Client: My target is a metal-binding protein from Cyanophyceae: MSKHILFICKSCNAKSEQEHTSDPSDGTKLLNQLQILHQTWPHQADLEIREVGCLWTCSSPCAVAFSAPDKATYLFTQVPATESAKALLKFGEHYLASNDGTIPWKHFPEALQSASIAKIPSV

The starting design is a 69-residue minibinder: MPDIDLEEAEAQLRKHLPLNMGVARMLGPERGRRYLIDFFAEFIADMYDLEDEEEARAYAEEVYRRLLS

Predicted starting complex, target first:
Amino acid sequence: MSKHILFICKSCNAKSEQEHTSDPSDGTKLLNQLQILHQTWPHQADLEIREVGCLWTCSSPCAVAFSAPDKATYLFTQVPATESAKALLKFGEHYLASNDGTIPWKHFPEALQSASIAKIPSV
Amino acid sequence: MPDIDLEEAEAQLRKHLPLNMGVARMLGPERGRRYLIDFFAEFIADMYDLEDEEEARAYAEEVYRRLLS
Repeated sequence: MSKHILFICKSCNAKSEQEHTSDPSDGTKLLNQLQILHQTWPHQADLEIREVGCLWTCSSPCAVAFSAPDKATYLFTQVPATESAKALLKFGEHYLASNDGTIPWKHFPEALQSASIAKIPSV
Repeated sequence: MPDIDLEEAEAQLRKHLPLNMGVARMLGPERGRRYLIDFFAEFIADMYDLEDEEEARAYAEEVYRRLLS
């Protein structure tokens, strides 16, 4: 019911200066996997995946953020482009269930524990 | 004071510091300091299962001093 959004930076790429025109960027790889898993995800209607151009962390791919009204905002950087999509949706389950958006650090999926994380309190 | 491993807590929080310094800078000196201490306190409380909010904050203030002084 509430508008929960997973923001993902599509343009971020850990391979920085090599132009692989046939290869998708790190952000695009993650977005594609998220979209595939999201299509059959039980909470699909409750969490929107939304592309953004920049989360101001382009030197630290991949970057995603979870946000919703009256909940804390979580910003993740250095999210591995591969094998993180399931973990992000698992975190999304916790985020949807959390009243104020707070997720205990010990409940973060293991694949996300290598990421750099900021938690911006709701105002 | 030696109830938790402050060296470990500092090491874990250091990897998040560059991102959170950006957030703190946007908030200004007073609110930015509070943000960082609140972030550290929540991490420490969860990592070491501390139920006493004042205790977690005290540890967070010490880590703040070690990382940012």

Where do they meet?

Consultant: Mainly along the target strand from Ser116 to Ile120 and at the nearby helical residue Trp105. The binder's first helix meets the strand through Lys15, His16, Leu19, Asn20 and Val23, while its second helix covers target Lys119 and Trp105. All structures and binding outcomes here are predictions, with no experimental measurements behind them.

Client: What does Arg14Trp do in the binder's first helix?

Consultant: Predicted binding is essentially unchanged. Neither arginine nor tryptophan keeps a steady contact with the target, so the large aromatic ring appears to have nothing to bury itself against. The starting design remains the reference, the best design so far against which each candidate is compared.

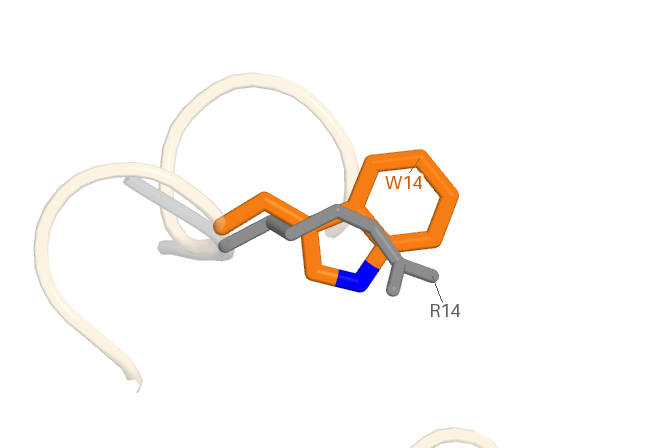
Arg14Trp, with the old side chain gray and the new one orange; target residues are blue in close-ups, but none is near enough to appear here. These views use one predicted model apiece and draw its polar contacts as dashes; some don't hold up in repeat predictions, and the text doesn't count them.

Client: What about Phe39His, in the second helix?

Consultant: That candidate is predicted to bind more weakly. Binder Phe39 rests against target Trp105, Ile117, Ala118 and Lys119, bridging helix and strand. The histidine variant cannot be placed reliably, but a smaller, more polar ring probably suits this largely hydrophobic patch less well.

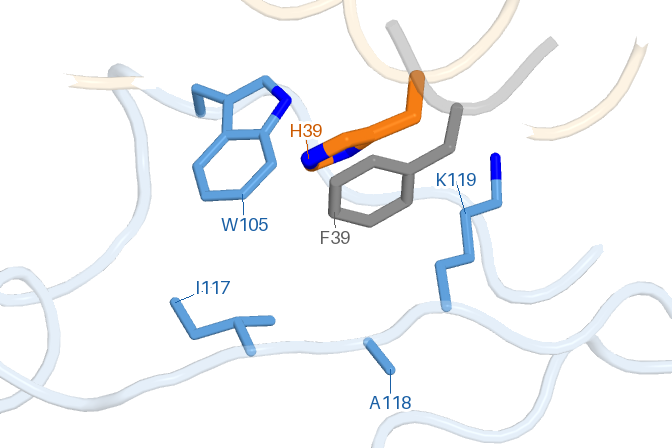
Phe39His beside target Trp105, Ile117, Ala118 and Lys119.

Client: How does Leu19His fare in the first helix?

Consultant: Predicted affinity decreases sharply. Binder Leu19 nestles among the target's strand residues Leu75, Thr77, Ile117 and Ala118. Histidine's contacts are uncertain, though burying its polar nitrogens without hydrogen-bond partners would be costly.

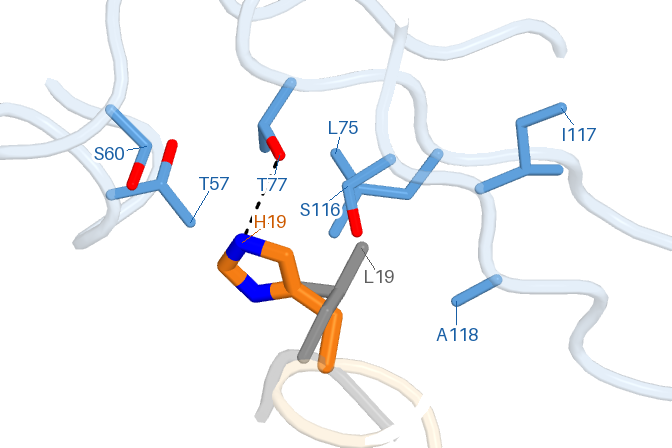
Leu19His among target residues including Leu75, Thr77, Ile117 and Ala118.

Client: And Asn20Leu, next door?

Consultant: Predicted binding is weaker. Binder Asn20 hydrogen-bonds to the backbone of target Ile117 and lies against Ala118. A leucine side chain cannot make that bond, but without a dependable model of the complex, the cause remains open.

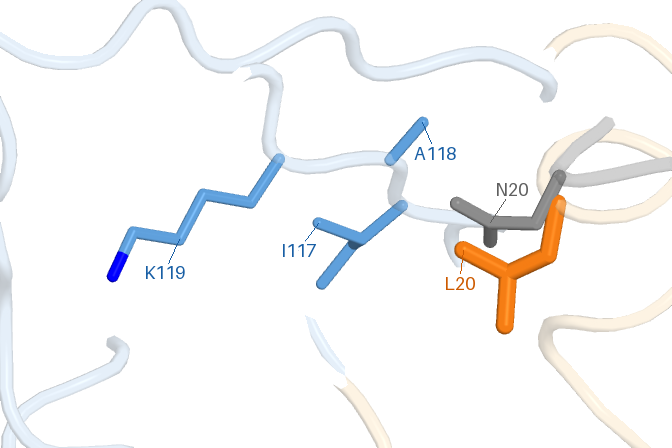
Asn20Leu with target Ile117, Ala118 and Lys119.

Client: What happens with Asn20Ile?

Consultant: Predicted affinity stays about level, and the reference stands. Isoleucine keeps the contact with target Ala118 without the hydrogen bond. Binder Leu19 gains a contact with target Ser116, while binder Val23 and Phe39 lose theirs with target Ile120 and Ile117, respectively. The bond therefore seems dispensable, and leucine's problem may be its shape, since it branches farther from the backbone than isoleucine.

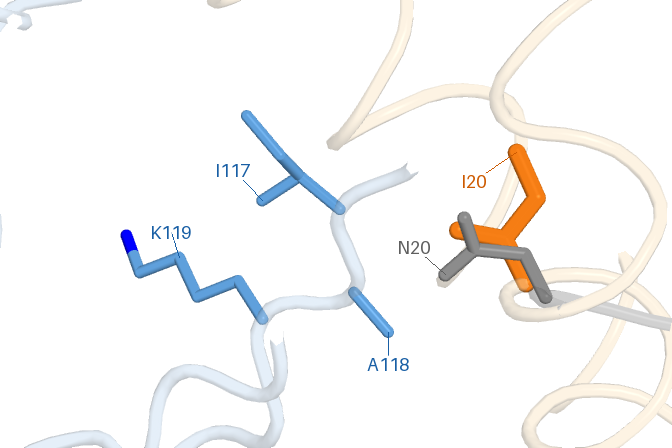
Asn20Ile alongside target Ile117, Ala118 and Lys119.

Client: What does Leu19Tyr give?

Consultant: It is predicted to bind far more weakly. No trustworthy arrangement emerges to replace leucine's fit against the target strands. Taken with histidine, this suggests that the spot prefers a compact aliphatic side chain to a rigid ring bearing polar atoms.

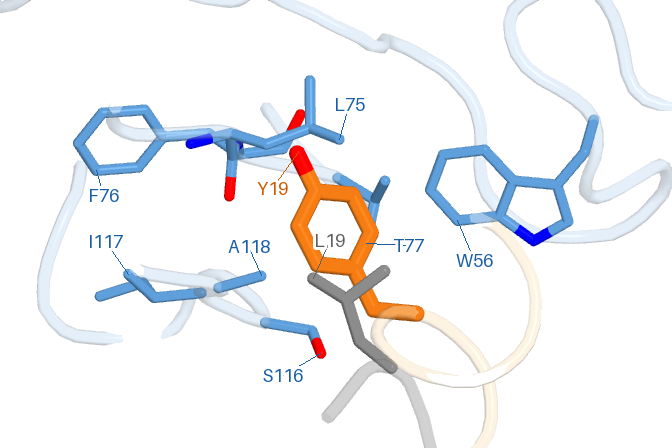
Leu19Tyr with target residues including Trp56, Leu75, Thr77 and Ile117.

Client: How about Lys15Ala/Asn20Ser/Glu42Met, across both helices?

Consultant: Predicted binding is much weaker. In the reference, binder Lys15 hydrogen-bonds to the backbone of target Gln113 and uses its own backbone to bond to target Ser116. Binder Asn20 bonds to the strand, and binder Glu42 forms a salt bridge with target Lys119. The candidate's placement is uncertain. Disturbing several polar links together may be too much, but no single mutation can be blamed.

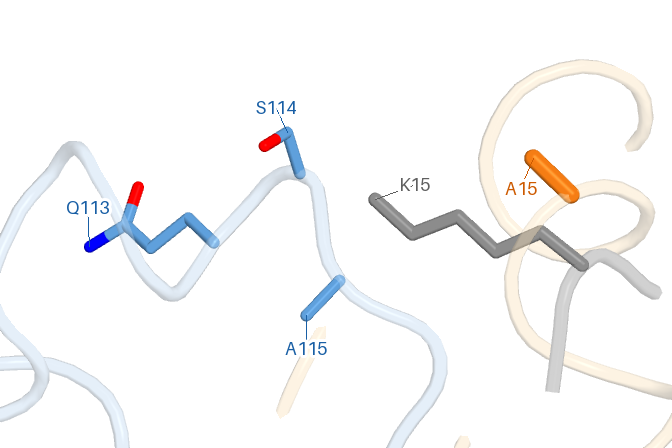
Lys15Ala, one of this candidate's mutations, near target Gln113, Ser114 and Ala115.

Client: And Leu19Phe/Asn20Arg/Phe43Tyr?

Consultant: Predicted affinity decreases greatly. These mutations alter two binder residues facing the target strands and one, Phe43, lying against target Trp105. The new contacts cannot be assigned with confidence. A ring at position 19 is a plausible suspect given the earlier candidates, although this combination does not isolate it.

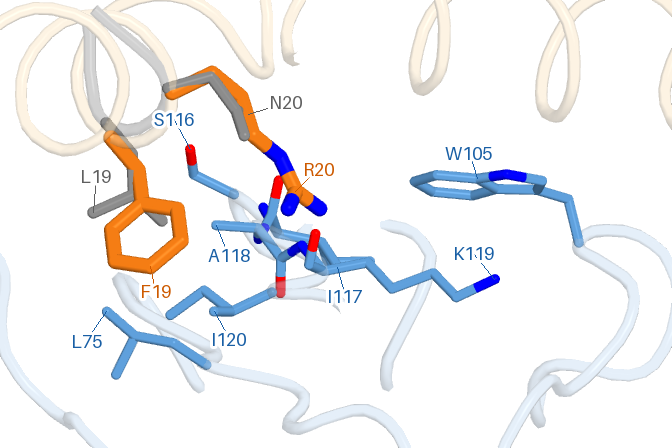
Leu19Phe and Asn20Arg laid onto the earlier design's pose, with target residues including Leu75, Ile117 and Ala118.

Client: What does Gly22Arg do in the first helix?

Consultant: This candidate is predicted to bind more tightly, and it becomes the reference. Glycine has no lasting contact with the target, whereas arginine hydrogen-bonds to the backbone of Trp56 in a target loop. Its long side chain, tipped with hydrogen-bond donors, apparently adds an attachment point while the existing contacts stay intact.

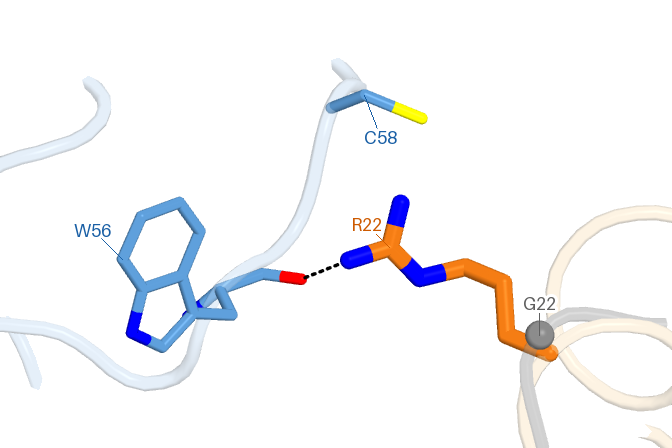
Gly22Arg beside target Trp56 and Cys58.

Client: With Arg22 in the binder, what about Phe43Tyr alone?

Consultant: Predicted affinity increases, so Tyr43 is carried forward too. Both rings lie against target Trp105, and binder Lys15 loses its hydrogen bonds to target Gln113 and Ser116, so the contacts do not explain the gain. This mutation also appears in Leu19Phe/Asn20Arg/Phe43Tyr, which shows why a combination's outcome is no verdict on each member.

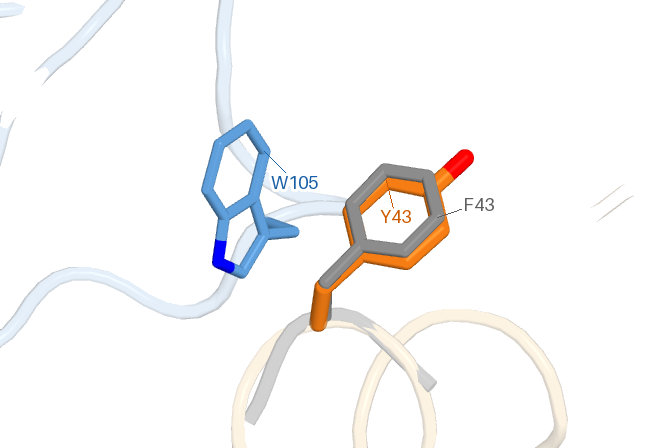
Phe43Tyr next to target Trp105.

Client: How does Lys15Arg compare?

Consultant: It is predicted to bind about as tightly as the reference, which keeps lysine. Binder Lys15 now only grazes target Ser116. Arginine bonds to the backbones of target Gln113 and Ala115, its own backbone bonds to target Ser116, and binder Met26 meets target Trp56. Extra hydrogen bonds may bring little here because they replace bonds to water and restrain a flexible side chain.

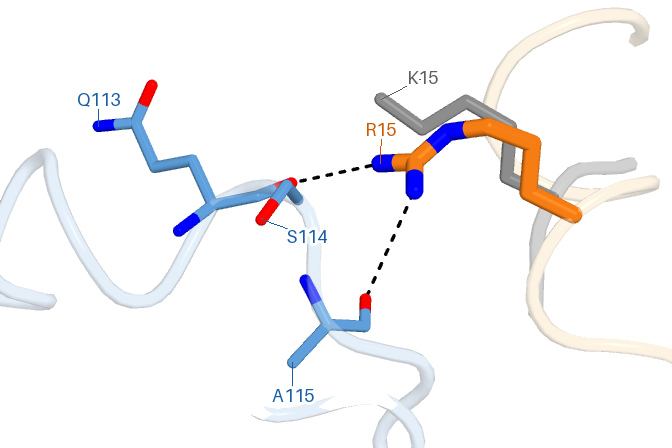
Lys15Arg with target Gln113, Ser114 and Ala115.

Client: What is the effect of Glu42Asn, in the second helix?

Consultant: Predicted binding is weaker. Binder Glu42 lies along target Lys119 and pairs with its positive charge. The shorter, neutral asparagine instead hydrogen-bonds to target Trp105, which seems not to repay the lost salt bridge and packing.

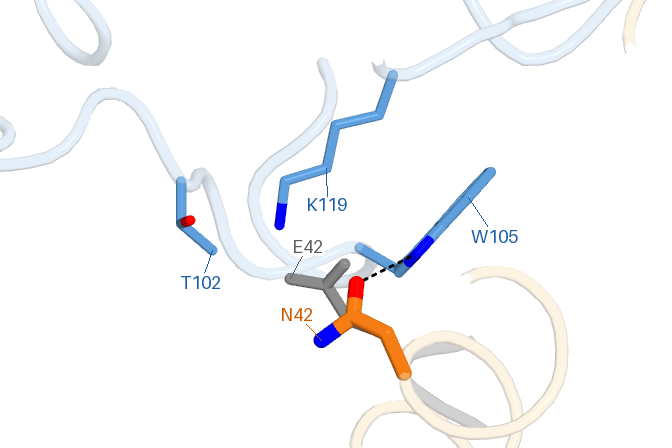
Glu42Asn among target Thr102, Trp105 and Lys119.

Client: And Lys15Val?

Consultant: Predicted affinity decreases. Where lysine just brushes target Ser116, valine makes a hydrogen bond to it through its own backbone, so the contacts offer no clear explanation. Since arginine is tolerated, the position may prefer a long, positive side chain, and valine is also less comfortable in a helix.

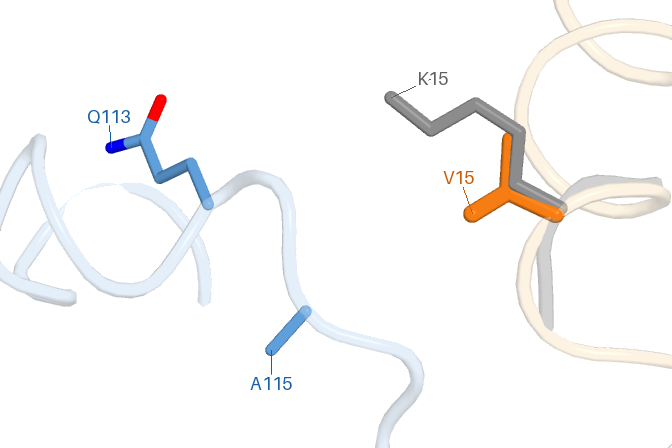
Lys15Val near target Gln113 and Ala115.

Client: What happens with Phe39Trp?

Consultant: The candidate is predicted to bind much more weakly. Tryptophan retains phenylalanine's contact with target Trp105 but loses those with Ile117, Ala118 and Lys119. A new contact between binder Met26 and target Trp56 does not make up the difference. The larger ring probably cannot settle against the strand, and together with histidine it suggests that both size and polarity matter.

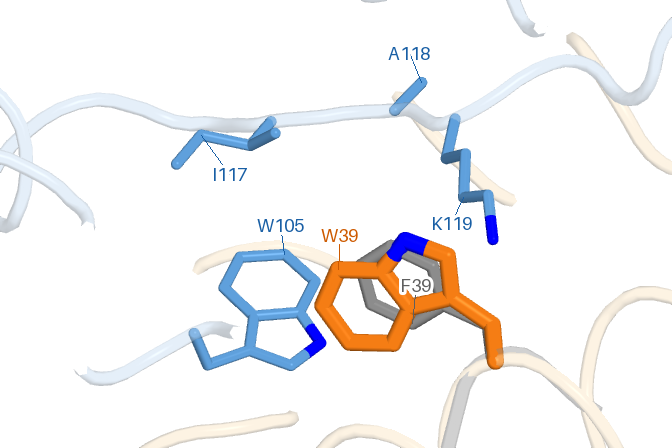
Phe39Trp with target Trp105, Ile117, Ala118 and Lys119.

Client: How does Met1Asn/Leu27Tyr/Leu50Val fare?

Consultant: Predicted binding is stronger, and all three mutations enter the reference. Binder positions 1 and 50 are in loops, with no steady target contact before or after. In the first helix, Tyr27 lightly touches target Ile120 and Pro121, where leucine has no regular contact. Binder Lys15 also regains its bonds to target Gln113 and Ser116. These changes may contribute, but the gain cannot be assigned to any one mutation.

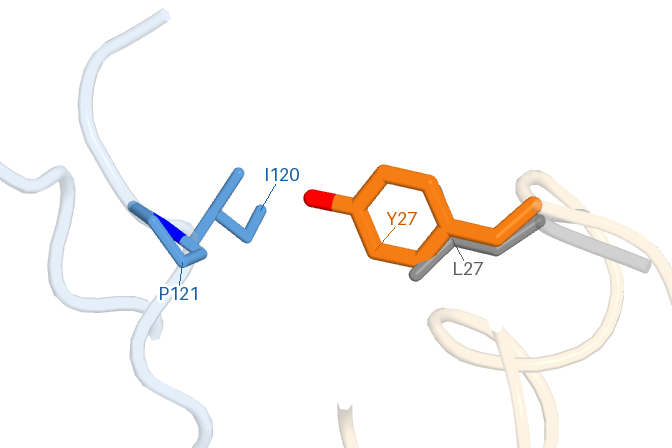
Leu27Tyr, one of this candidate's mutations, beside target Ile120 and Pro121.

Client: What does Phe39Trp do on this reference?

Consultant: Predicted affinity decreases again, though less steeply. Here binder Phe39 contacts target Trp105, Ile117 and Ala118, and tryptophan keeps only Trp105. Losing the strand in both backgrounds supports the idea that phenylalanine fits this space better.

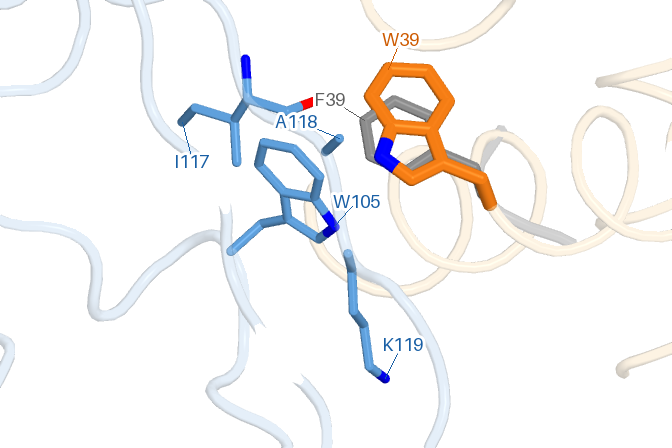
Phe39Trp in the updated binder, with target Trp105, Ile117, Ala118 and Lys119.

Client: What about Tyr35Asp, in the second helix?

Consultant: Predicted binding is far weaker. Binder Tyr35 hydrogen-bonds to the backbone of target Lys119 and leans on both Lys119 and Pro121. Aspartate keeps only the proline contact. Binder Phe39 also loses target Ile117, although binder Tyr27 settles against target Ile120. Aspartate is probably too short to replace the ring, and its charged carboxylate cannot donate a hydrogen bond as tyrosine's hydroxyl can.

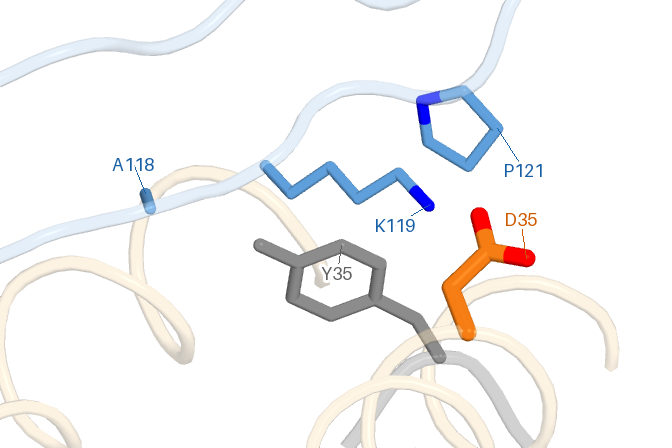
Tyr35Asp near target Ala118, Lys119 and Pro121.

Client: Which design comes out best overall?

Consultant: The one carrying Met1Asn/Gly22Arg/Leu27Tyr/Phe43Tyr/Leu50Val. It is predicted to bind far more tightly than the starting design, and its interface is modelled with confidence.

Its sequence is: NPDIDLEEAEAQLRKHLPLNMRVARMYGPERGRRYLIDFFAEYIADMYDVEDEEEARAYAEEVYRRLLS

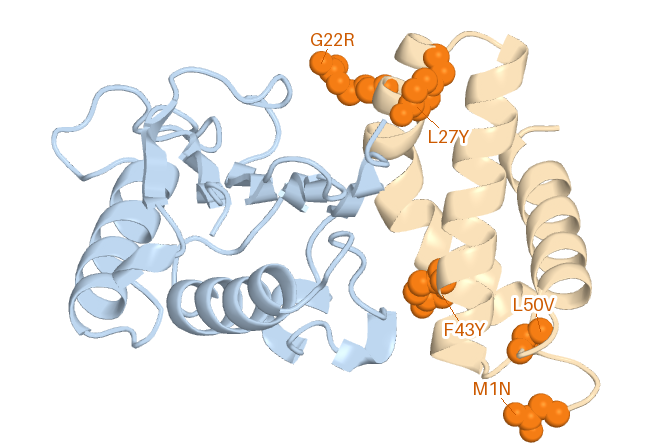
The whole final complex, with the target pale blue, the binder pale orange and side chains that differ from the start as orange spheres.

Client: So what does this target want from a binder?

Consultant: The predictions favor a closely fitted hydrophobic center, with binder Leu19 against the target strands and binder Phe39 between target Trp105 and Ile117. Around it, they favor tyrosine at binder position 35 for packing and a hydrogen bond to the target backbone, glutamate at 42 opposite target Lys119, tyrosine at 43 against target Trp105, and arginine at 22 reaching target Trp56. Binder position 15 accepts lysine or arginine, and position 20 asparagine or isoleucine.

Binder His16, Val23, Met26, Asp46 and Met47 also line the modelled interface, and binder Asp49 pairs with target Lys106, but no candidate tests alternatives there.

The predictions argue against polar rings at binder position 19, histidine or tryptophan at 39, aspartate at 35, asparagine at 42, leucine at 20 and valine at 15. Overall, they favor preserving the central fit and seeking gains around its edge.